The target was the helix-turn-helix type 11 domain-containing protein from Ligilactobacillus.

Target sequence: MFDFNAKPNKQEKAIIAYLKSKHKKSGLWYSTTVEKIAKDFNTNIETIEKVLRSIKDKLLFDIRLSNNGKVKSYCTIGLFK

Starting antibody Fv, with heavy (HC) and light (LC) chains each numbered sequentially: VH: EVQLQQFGAELVKPGASVKISCKASGYTSTNDDMDWVKQSHGKSLEWIGDINLNNGFTVYNQKFKGKATLTVDKSSSTAYMELRSLTSEDTAIYYCAREEDATYEHWGQGTSVTVSS VL: DIVMTQSPSSLSVSAGEKVTMSCKSSQSAFDEFIGLYSLAWYQQKPGQPPKLLISGASNLDSGVPDRFTGSGSGTDFTLTISSVQAEDLAVYYCQNSVDVTVTFGAGTKLELK

A model of the two together, with the target as the first chain:
């Protein structure tokens, strides 16, 4: 369930910063894959899937994950999120 | 309870590389970050980067990309930092530290790297 | 990167005196993910690694004497030692980790007269 005291670790912060940088270019939503993120961070797909799952479970950033490795993130620019 | 073991000194020549280690013990957390910090004599602390001991995920200070490479041997809970193309500017004490809640509660004793010219 | 500016660079005081030292960050140290300031203070004695004193700008770490007090908000932070003791001879560093890149101040050296 969600954790009211959830704090991001360094890996979660780095991936969130990565997604935020894409939103500066793409606007309110951004689509990518776990594979592309893994390549950009020079790491394996399993590791990125676990970090993305943790981000979602901690409610740190608005992302949608699919079983086939698709990732969608949403950023409501100008809102208090 | 958490202990970080580093070895005390390395004397190396300019242009060489050195690989230093940090062994973690007494460890009970599942997702611990291990950070590396440089301290030149009489100077402040500089953050080099972070590596996750469980999955090897790295985050670097841009200043140290190309200079430092962080790795981990998960089976021995040992983190490594390799410094390459050594110059006198790399002479420093290098600490490993466990990151928790944006702070460093546990530190190794440091490895002194001396680059003789 | 966030620049951390500490002042003064050194202090010389008598045992029992109150000491205050400043840490200023170039941007807010408020961490939106945790709803707190990601600002820490460390003590470093000669020949030793740094020791955590304060986290979250004001939270005393376990085992640290209550004569140490962290305060401040926004970009301006203070470490106070209410009655300096001989074992407090050290360099004190502030640290910011609001951004992914962690940054430290240049330190304040505390000496006893």
């Amino acid at each position: 369930m969600f954790d009211f005291n959830a704090k991001p670790n360094k890996q979660e912060k780095a991936i969130i910063a990565y997604l935020k940088s894409k939103h500066k270019k793409s606007g309110l939503w951004y689509s990518t894959t776990v594979e592309k993120i893994a390549k950009d961070f020079n790491t394996n797909i399993e590791t990125i899937e676990k970090v993305l799952r943790s981000i979602k479970d901690k409610l740190l950033f608005d992302i949608r994950l699919s079983n086939n490795g698709k990732v969608k993130s949403y950023c409501t620019i100008g809102l208090f999120k | 309870e958490v202990q970080l073991q580093q070895f005390g000194a390395e004397l190396v020549k300019p242009g060489a590389s050195v690989k230093i280690s940090c062994k973690a013990s007494g460890y009970t957390s599942t997702n611990d970050d291990m950070d590396w910090v440089k301290q030149s004599h009489g100077k402040s602390l500089e953050w080099i980067g972070d590596i996750n001991l469980n999955n090897g995920f790295t985050v670097y200070n841009q200043k140290f990309k190309g200079k430092a490479t962080l790795t981990v041997d998960k089976s021995s809970s040992t983190a490594y930092m390799e410094l390459r193309s050594l110059t006198s500017e790399d002479t420093a004490i290098y600490y490993c530290a466990r990151e928790e809640d944006a702070t460093y509660e546990h530190w190794g004793q440091g490895t002194s790297v001396t680059v003789s010219s | 990167d966030i620049v951390m500016t500490q002042s003064p660079s050194s202090l010389s005081v008598s045992a029992g005196e109150k000491v205050t030292m400043s840490c200023k960050s170039s941007q807010s140290a408020f961490d939106e993910f945790i709803g707190l300031y990601s600002l820490a203070w460390y003590q470093q004695k000669p020949g030793q690694p740094p020791k955590l004193l304060i986290s979250g700008a004001s939270n005393l770490d376990s085992g640290v004497p209550d004569r140490f007090t962290g305060s401040g908000s926004g970009t301006d932070f203070t470490l106070t030692i209410s009655s300096v003791q001989a074992e407090d001879l050290a360099v004190y560093y502030c640290q910011n980790s609001v951004d992914v890149t962690v940054t430290f101040g240049a330190g304040t050296k505390l000496e006893l007269k």

All structures and effects on binding were computed predictions, not measured results.

## Variant 1

The first variant combined HC N55T and D101N with LC F33L and I34L. The starting design could not be placed reliably on the target, so the old residues had no assignable contacts. The variant was predicted to bind more strongly and became the parent sequence. HC T55 hydrogen-bonded to target Q11, HC N101 lay against target K7, and the LC leucines covered target P8, with LC L34 also reaching K7. Leucine plausibly suited the proline ring and lysine stem, although no swap could be credited individually.

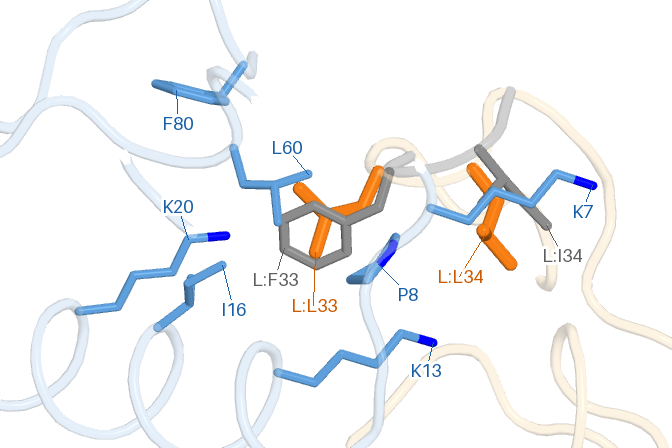
LC F33L and I34L near target K7, P8, K13 and I16, with old side chains gray, new ones orange and target residues blue. These views use one predicted model apiece and draw its polar contacts as dashes; a bond that most other predictions lack is treated as absent in the text.

## Variant 2

HC D33N was paired with LC D99G. HC D33 had rested on target K10 and hydrogen-bonded to its backbone, while LC D99 had no persistent contact. The model suggested much tighter binding, and both swaps were kept. HC N33 now hydrogen-bonded to target Q11, and LC G99 grazed target K10 and K13. HC D50 and the HC F57 backbone also bonded to Q11, which HC T55 left for target T47. An amide can donate as well as accept hydrogen bonds, which may have helped organize this network.

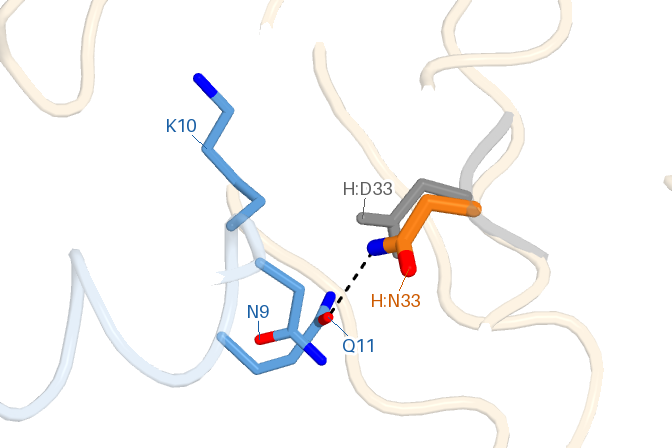
HC D33N beside target N9, K10 and Q11.

## Variant 3

The swaps were HC N33Y, HC N101D and LC L36E. HC N33 had bonded to target Q11 and HC N101 had lain against target K7; LC L36 had no stable partner. The variant was classed as sharply lowering predicted affinity and was dropped. No reliable complex emerged. Tyrosine may have been too large beside Q11, though the added acids could also have contributed.

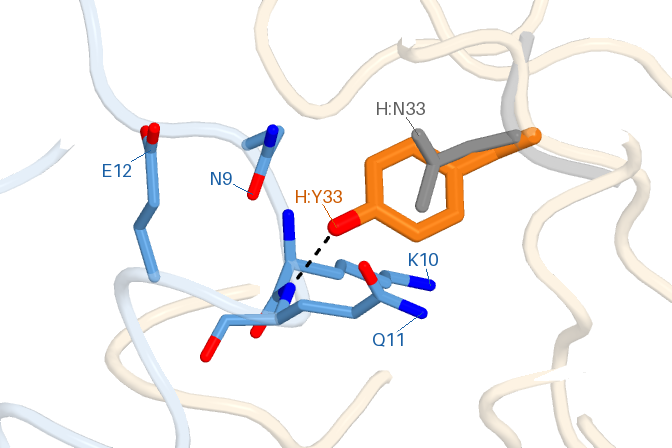
HC N33Y beside target N9, K10, Q11 and E12.

## Variant 4

HC I51P was combined with LC S38G and V98A. HC I51 had brushed target Q11, LC V98 had brushed target K13, and LC S38 had made no lasting contact. The variant looked like a better binder in the model and became the parent sequence. HC P51 still only grazed Q11, and neither new LC residue engaged the target. Nearby, HC D50 gained a main-chain hydrogen bond to Q11 and HC F57 reached target T43, while HC T55 and N101 loosened their contacts. The benefit was probably indirect, perhaps through loop shape.

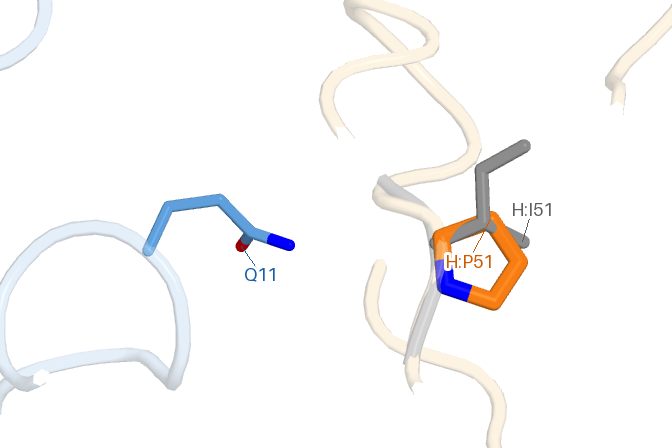
HC I51P near target Q11.

## Variant 5

HC D50E and V59M each lengthened a side chain. HC D50 had lain against target K10 and hydrogen-bonded to target Q11, and HC V59 had touched both, along with target A14. The predicted grip loosened greatly, and the parent sequence was retained. The model found no dependable binding mode, suggesting little spare room against this helix.

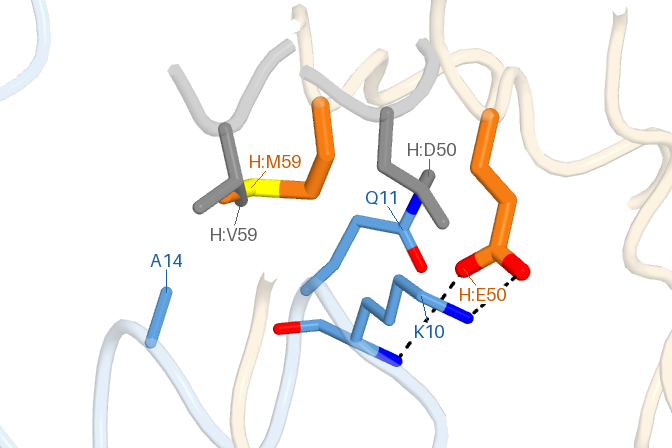
HC D50E and V59M beside target K10, Q11 and A14.

## Variant 6

HC N33E and D50F replaced two hydrogen-bond partners of target Q11. Much weaker binding was expected, and neither swap was kept. HC E33 bonded to the backbone of target K10 and Q11, whereas HC F50 merely rested on K10. HC D35 gained a salt bridge to K10 and HC T55 a bond to Q11, but HC F57 lost its bond to Q11 and its contacts with target T43 and V51. The new polar contacts apparently could not compensate for the disturbed network and the shifted HC F57.

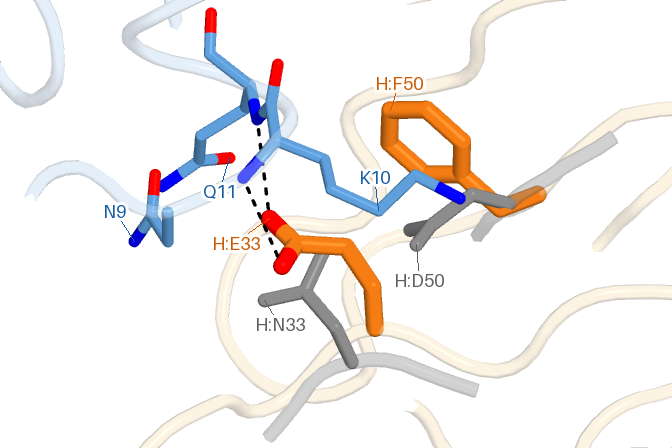
HC N33E and D50F beside target N9, K10 and Q11.

## Variant 7

This variant carried HC N33D, HC P51W and LC L33F. The old residues had, respectively, bonded to target Q11, grazed it, and lain against target I16. Binding was modelled as far less tight, and the swaps were discarded. The complex was too uncertain to interpret. Two swaps undid parts of earlier gains and tryptophan added considerable bulk, so any of them could have been responsible.

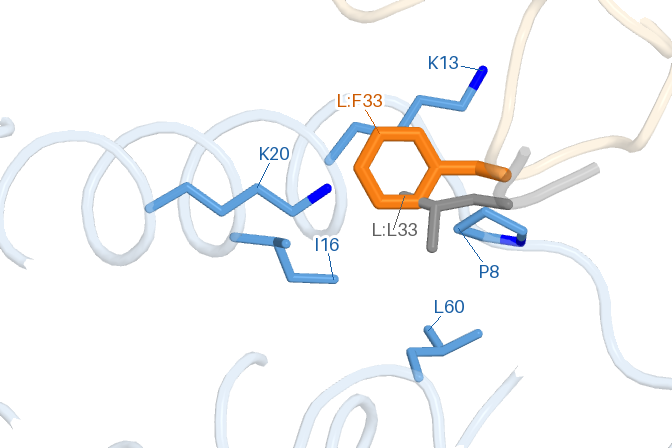
LC L33F near target P8, K13, I16, K20 and L60.

## Variant 8

HC N101Y accompanied LC L33I and L34V. HC N101 had skimmed target K7, and LC L33 had touched target I16. LC L34 had covered target K7, P8 and K13, with a main-chain bond to K7. The prediction marked the variant as affinity-lowering, and it was set aside. HC Y101 settled against K7 and LC I33 added P8 and K13, but LC V34 lost K13 and the hydrogen bond. LC S97 gained a bond to K13, while HC N52 left target Q11. Valine's shorter reach may have outweighed the added contacts.

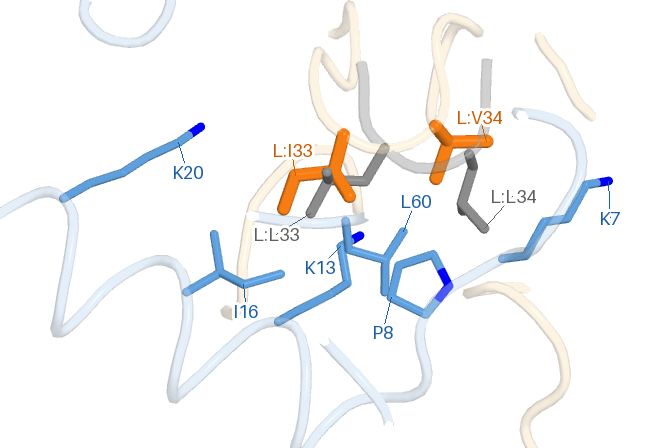
LC L33I and L34V near target K7, P8, K13 and I16.

## Variant 9

The swaps were HC N33R, HC T55N and LC L34G. HC N33 had bonded to target Q11, HC T55 had grazed target T47, and LC L34 had spanned target K7, P8 and K13. The variant appeared a far poorer binder in the model and was dropped. It had no trustworthy placement. Glycine removed a nonpolar side chain, and arginine brought bulk and positive charge near target K10; either could have been costly.

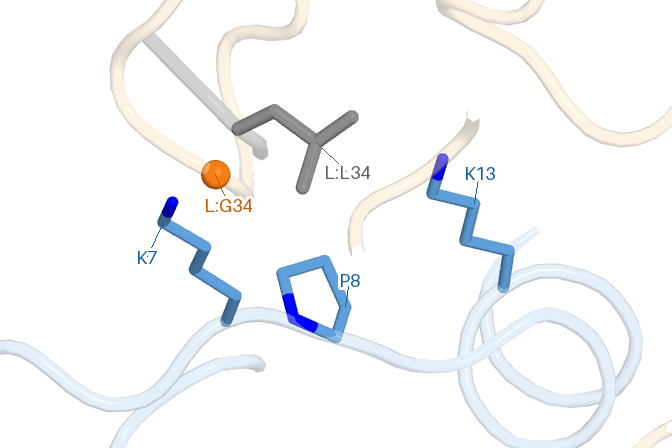
LC L34G beside target K7, P8 and K13.

## Variant 10

HC T55S was joined by LC D31S and V100R. HC T55 had brushed target T47, and LC D31 had formed a salt bridge with target K13. LC V100 had lain against K13 and target A14, its backbone bonded to target K10. The computed grip slackened markedly, leaving the parent sequence in place. No convincing complex formed. Removing an acid and adding an arginine beside these lysines was probably electrostatically unfavorable.

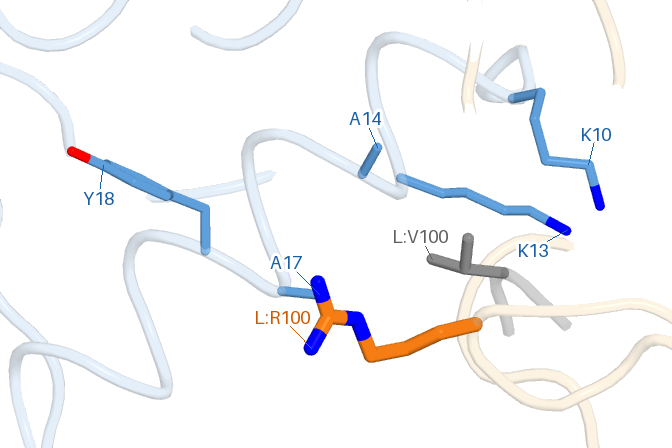
LC V100R near target K10, K13, A14 and A17, with the variant superimposed on the earlier design's pose.

## Variant 11

HC D50L was combined with LC S97G and G99S. HC D50 had engaged target K10 and Q11, while the LC residues had lightly touched target K13 and, for LC G99, also K10. The variant was predicted to bind much more weakly and was not kept. HC L50 retained the K10 contact and main-chain bond to Q11 but lacked the side-chain bond. Both new LC residues made main-chain bonds to K10, and HC E99 reached it too, yet HC V59 lost K10 and Q11. These losses presumably dominated.

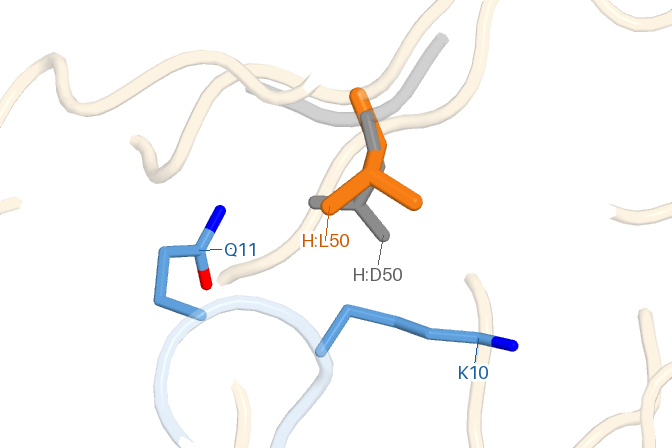
HC D50L beside target K10 and Q11.

## Variant 12

HC V59Q and LC V100W replaced the valines flanking target A14, which had also touched target K10 and Q11 (HC) or K10 and K13 (LC). The model pointed to far looser binding, and both swaps were discarded. The Fv could not be positioned with confidence. Larger side chains may have prevented a close approach to the small alanine.

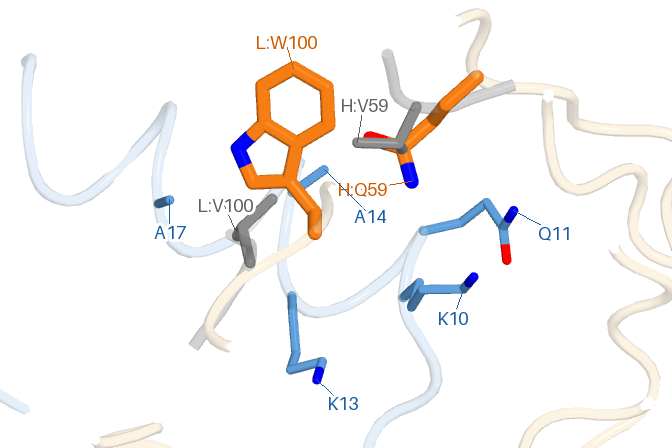
LC V100W and HC V59Q near target K10, Q11, K13, A14 and A17.

## Variant 13

HC T55L was paired with LC L33I. The old residues had grazed target T47 and rested on target I16, respectively. The variant was classed as strongly reducing predicted affinity and was dropped. HC L55 reached target Q11 and K50, and LC I33 again added target P8 and K13. However, HC F57 lost target I48 and V51. The leucine may have nudged this neighboring ring out of its hydrophobic site.

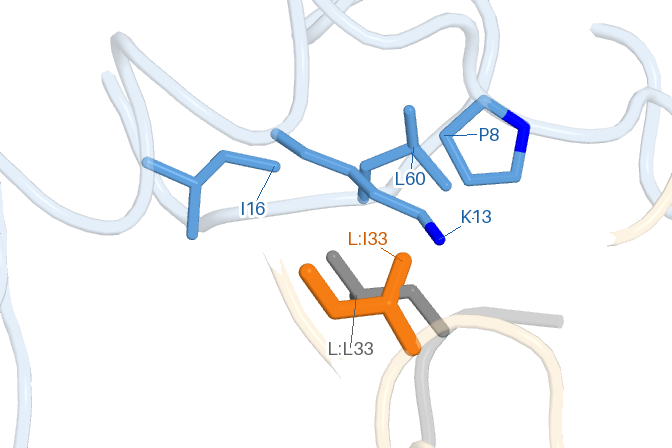
LC L33I near target P8, K13, I16 and L60.

## Variant 14

The swaps were HC T58R and LC L34E. HC T58 had skimmed target Q11, and LC L34 had covered target K7, P8 and K13. In the prediction this looked like a much worse binder, so the parent sequence stood. HC R58 made no sustained contact. LC E34 kept the main-chain bond to K7 and formed a salt bridge with K13, but no longer lay against K7; HC E99 paired with target K10. The contacts did not readily explain so large a drop, though partly burying an acid may have been costly.

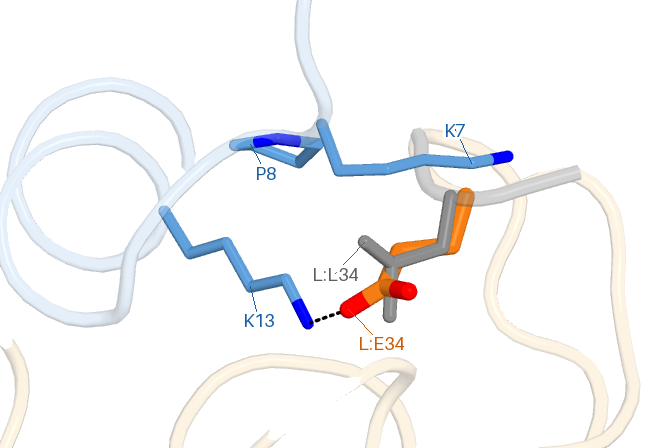
LC L34E beside target K7, P8 and K13.

## Variant 15

HC D50L was combined with LC D31E and V100Y. HC D50 had engaged target K10 and Q11, LC D31 had paired with target K13, and LC V100 had contacted target K10, K13 and A14. The modelled hold weakened greatly, and no swap was retained. No reliable binding mode remained. LC E31 preserved the charge, so the lost HC aspartate and the bulky tyrosine seemed likelier causes.

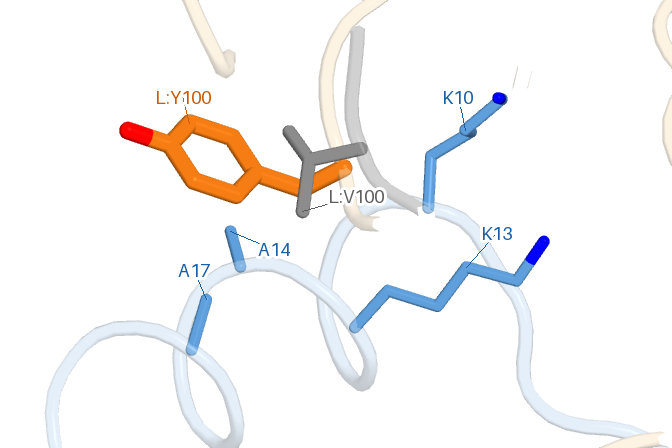
LC V100Y near target K10, K13, A14 and A17.

## Variant 16

This variant carried HC F57L with LC D31Y and L34F. HC F57 had nestled among target Q11, I15, F41, T43, T47, I48 and V51. LC D31 had paired with target K13, and LC L34 had covered target K7, P8 and K13. Far weaker binding was expected, and the variant was dropped. Its position on the target was unresolved. Leucine probably underfilled the aromatic ring's site, although the simultaneous loss of the salt bridge confounded this reading.

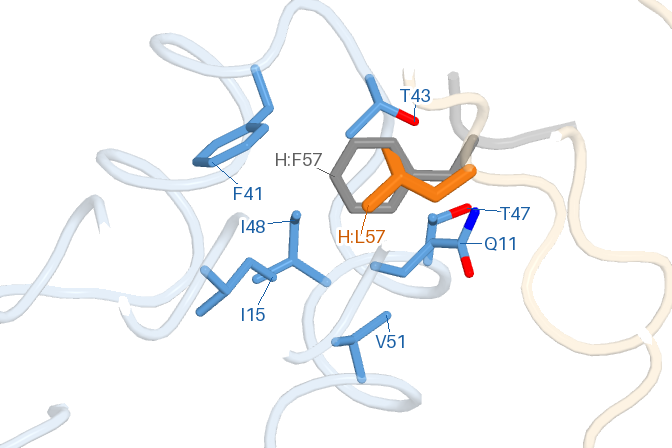
HC F57L among target Q11, I15, F41, T43, T47, I48 and V51.

## Variant 17

HC T55N accompanied LC E32F, L34I and A98V. HC T55 had grazed target T47 and LC L34 had spanned target K7, P8 and K13; the other two had no regular partners. Binding was modelled as less tight, and the swaps were not kept. HC N55 lay against T47, LC F32 brushed target K81, and LC V98 remained unengaged. LC I34 lost K13 and the main-chain bond to K7, as valine had, suggesting that branching near the backbone fitted poorly here.

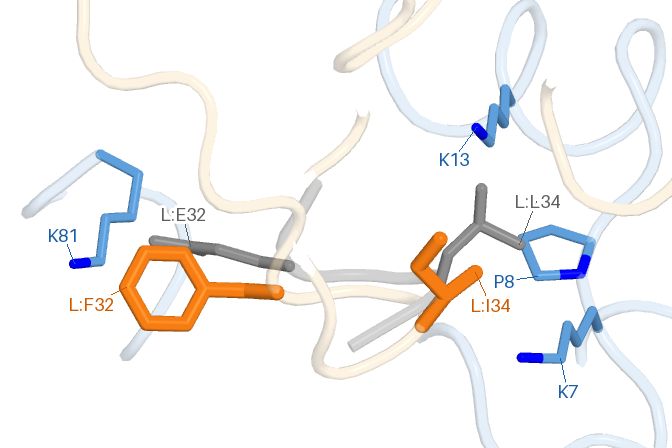
LC L34I and E32F near target K7, P8, K13 and K81.

## Variant 18

The swaps were HC D32N, E99D and A102G, none at a position in steady contact with the target. The variant was classed as enhancing predicted affinity and became the parent sequence. HC D99 lightly touched target K10, HC N32 and G102 stayed unengaged, and the LC G99 backbone gained a hydrogen bond to target K13. Smaller CDR-H3 side chains may have let the Fv settle, but the contacts did not identify the responsible swap.

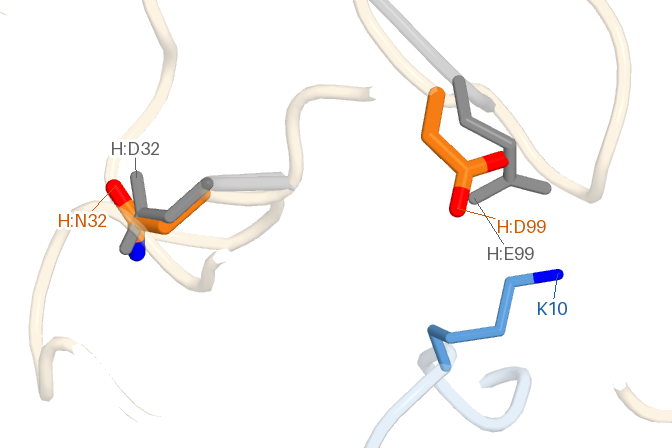
HC E99D and D32N near target K10.

## Final design and target preferences

Variant 18 was the best design overall, with a confidently modelled interface and far better predicted binding than the start. It accumulated the swaps of variants 1, 2, 4 and 18.

Final sequence: VH: EVQLQQFGAELVKPGASVKISCKASGYTSTNNNMDWVKQSHGKSLEWIGDPNLNTGFTVYNQKFKGKATLTVDKSSSTAYMELRSLTSEDTAIYYCARDENGTYEHWGQGTSVTVSS VL: DIVMTQSPSSLSVSAGEKVTMSCKSSQSAFDELLGLYGLAWYQQKPGQPPKLLISGASNLDSGVPDRFTGSGSGTDFTLTISSVQAEDLAVYYCQNSAGVTVTFGAGTKLELK

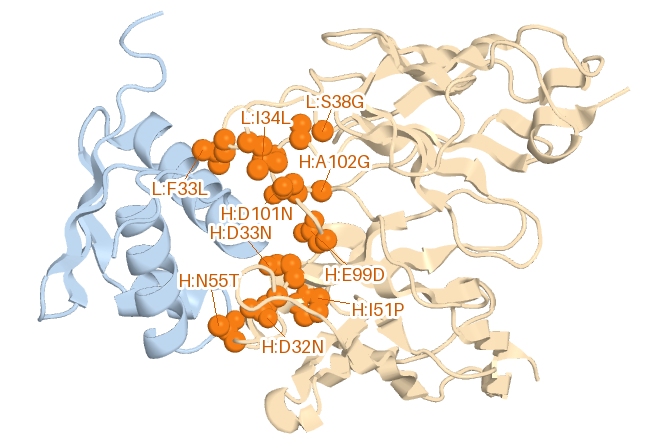
The final complex, with the target pale blue, the binder pale orange and side chains that differ from the start shown as orange spheres.

The predictions favored a close fit around the target helix bearing K10, Q11, K13 and A14. Target Q11 was best served by short polar residues at HC N33 and D50, supported by HC N52 and the HC F57 backbone. The aromatic ring of HC F57 occupied the largely hydrophobic site around target I15, F41, I48 and V51, with a small HC T55 alongside. Compact valines at HC 59 and LC 100 flanked target A14, and framework HC W47 lay against target K10. On the other side, the predictions favored leucines at LC 33 and 34 over target K7, P8, K13 and I16, an aspartate at LC 31 to pair with K13, glycine at LC 99 to approach it, and a neutral HC N101 beside K7.

The predictions disfavored larger side chains at HC 33, 50 and 59 or LC 100, replacement of LC L34, and changes that displaced HC F57. Despite the target's lysines, extra salt bridges did not rescue variants, and several improvements involved removing an acid. Because swaps were always made in groups, these preferences for individual positions remained inferences.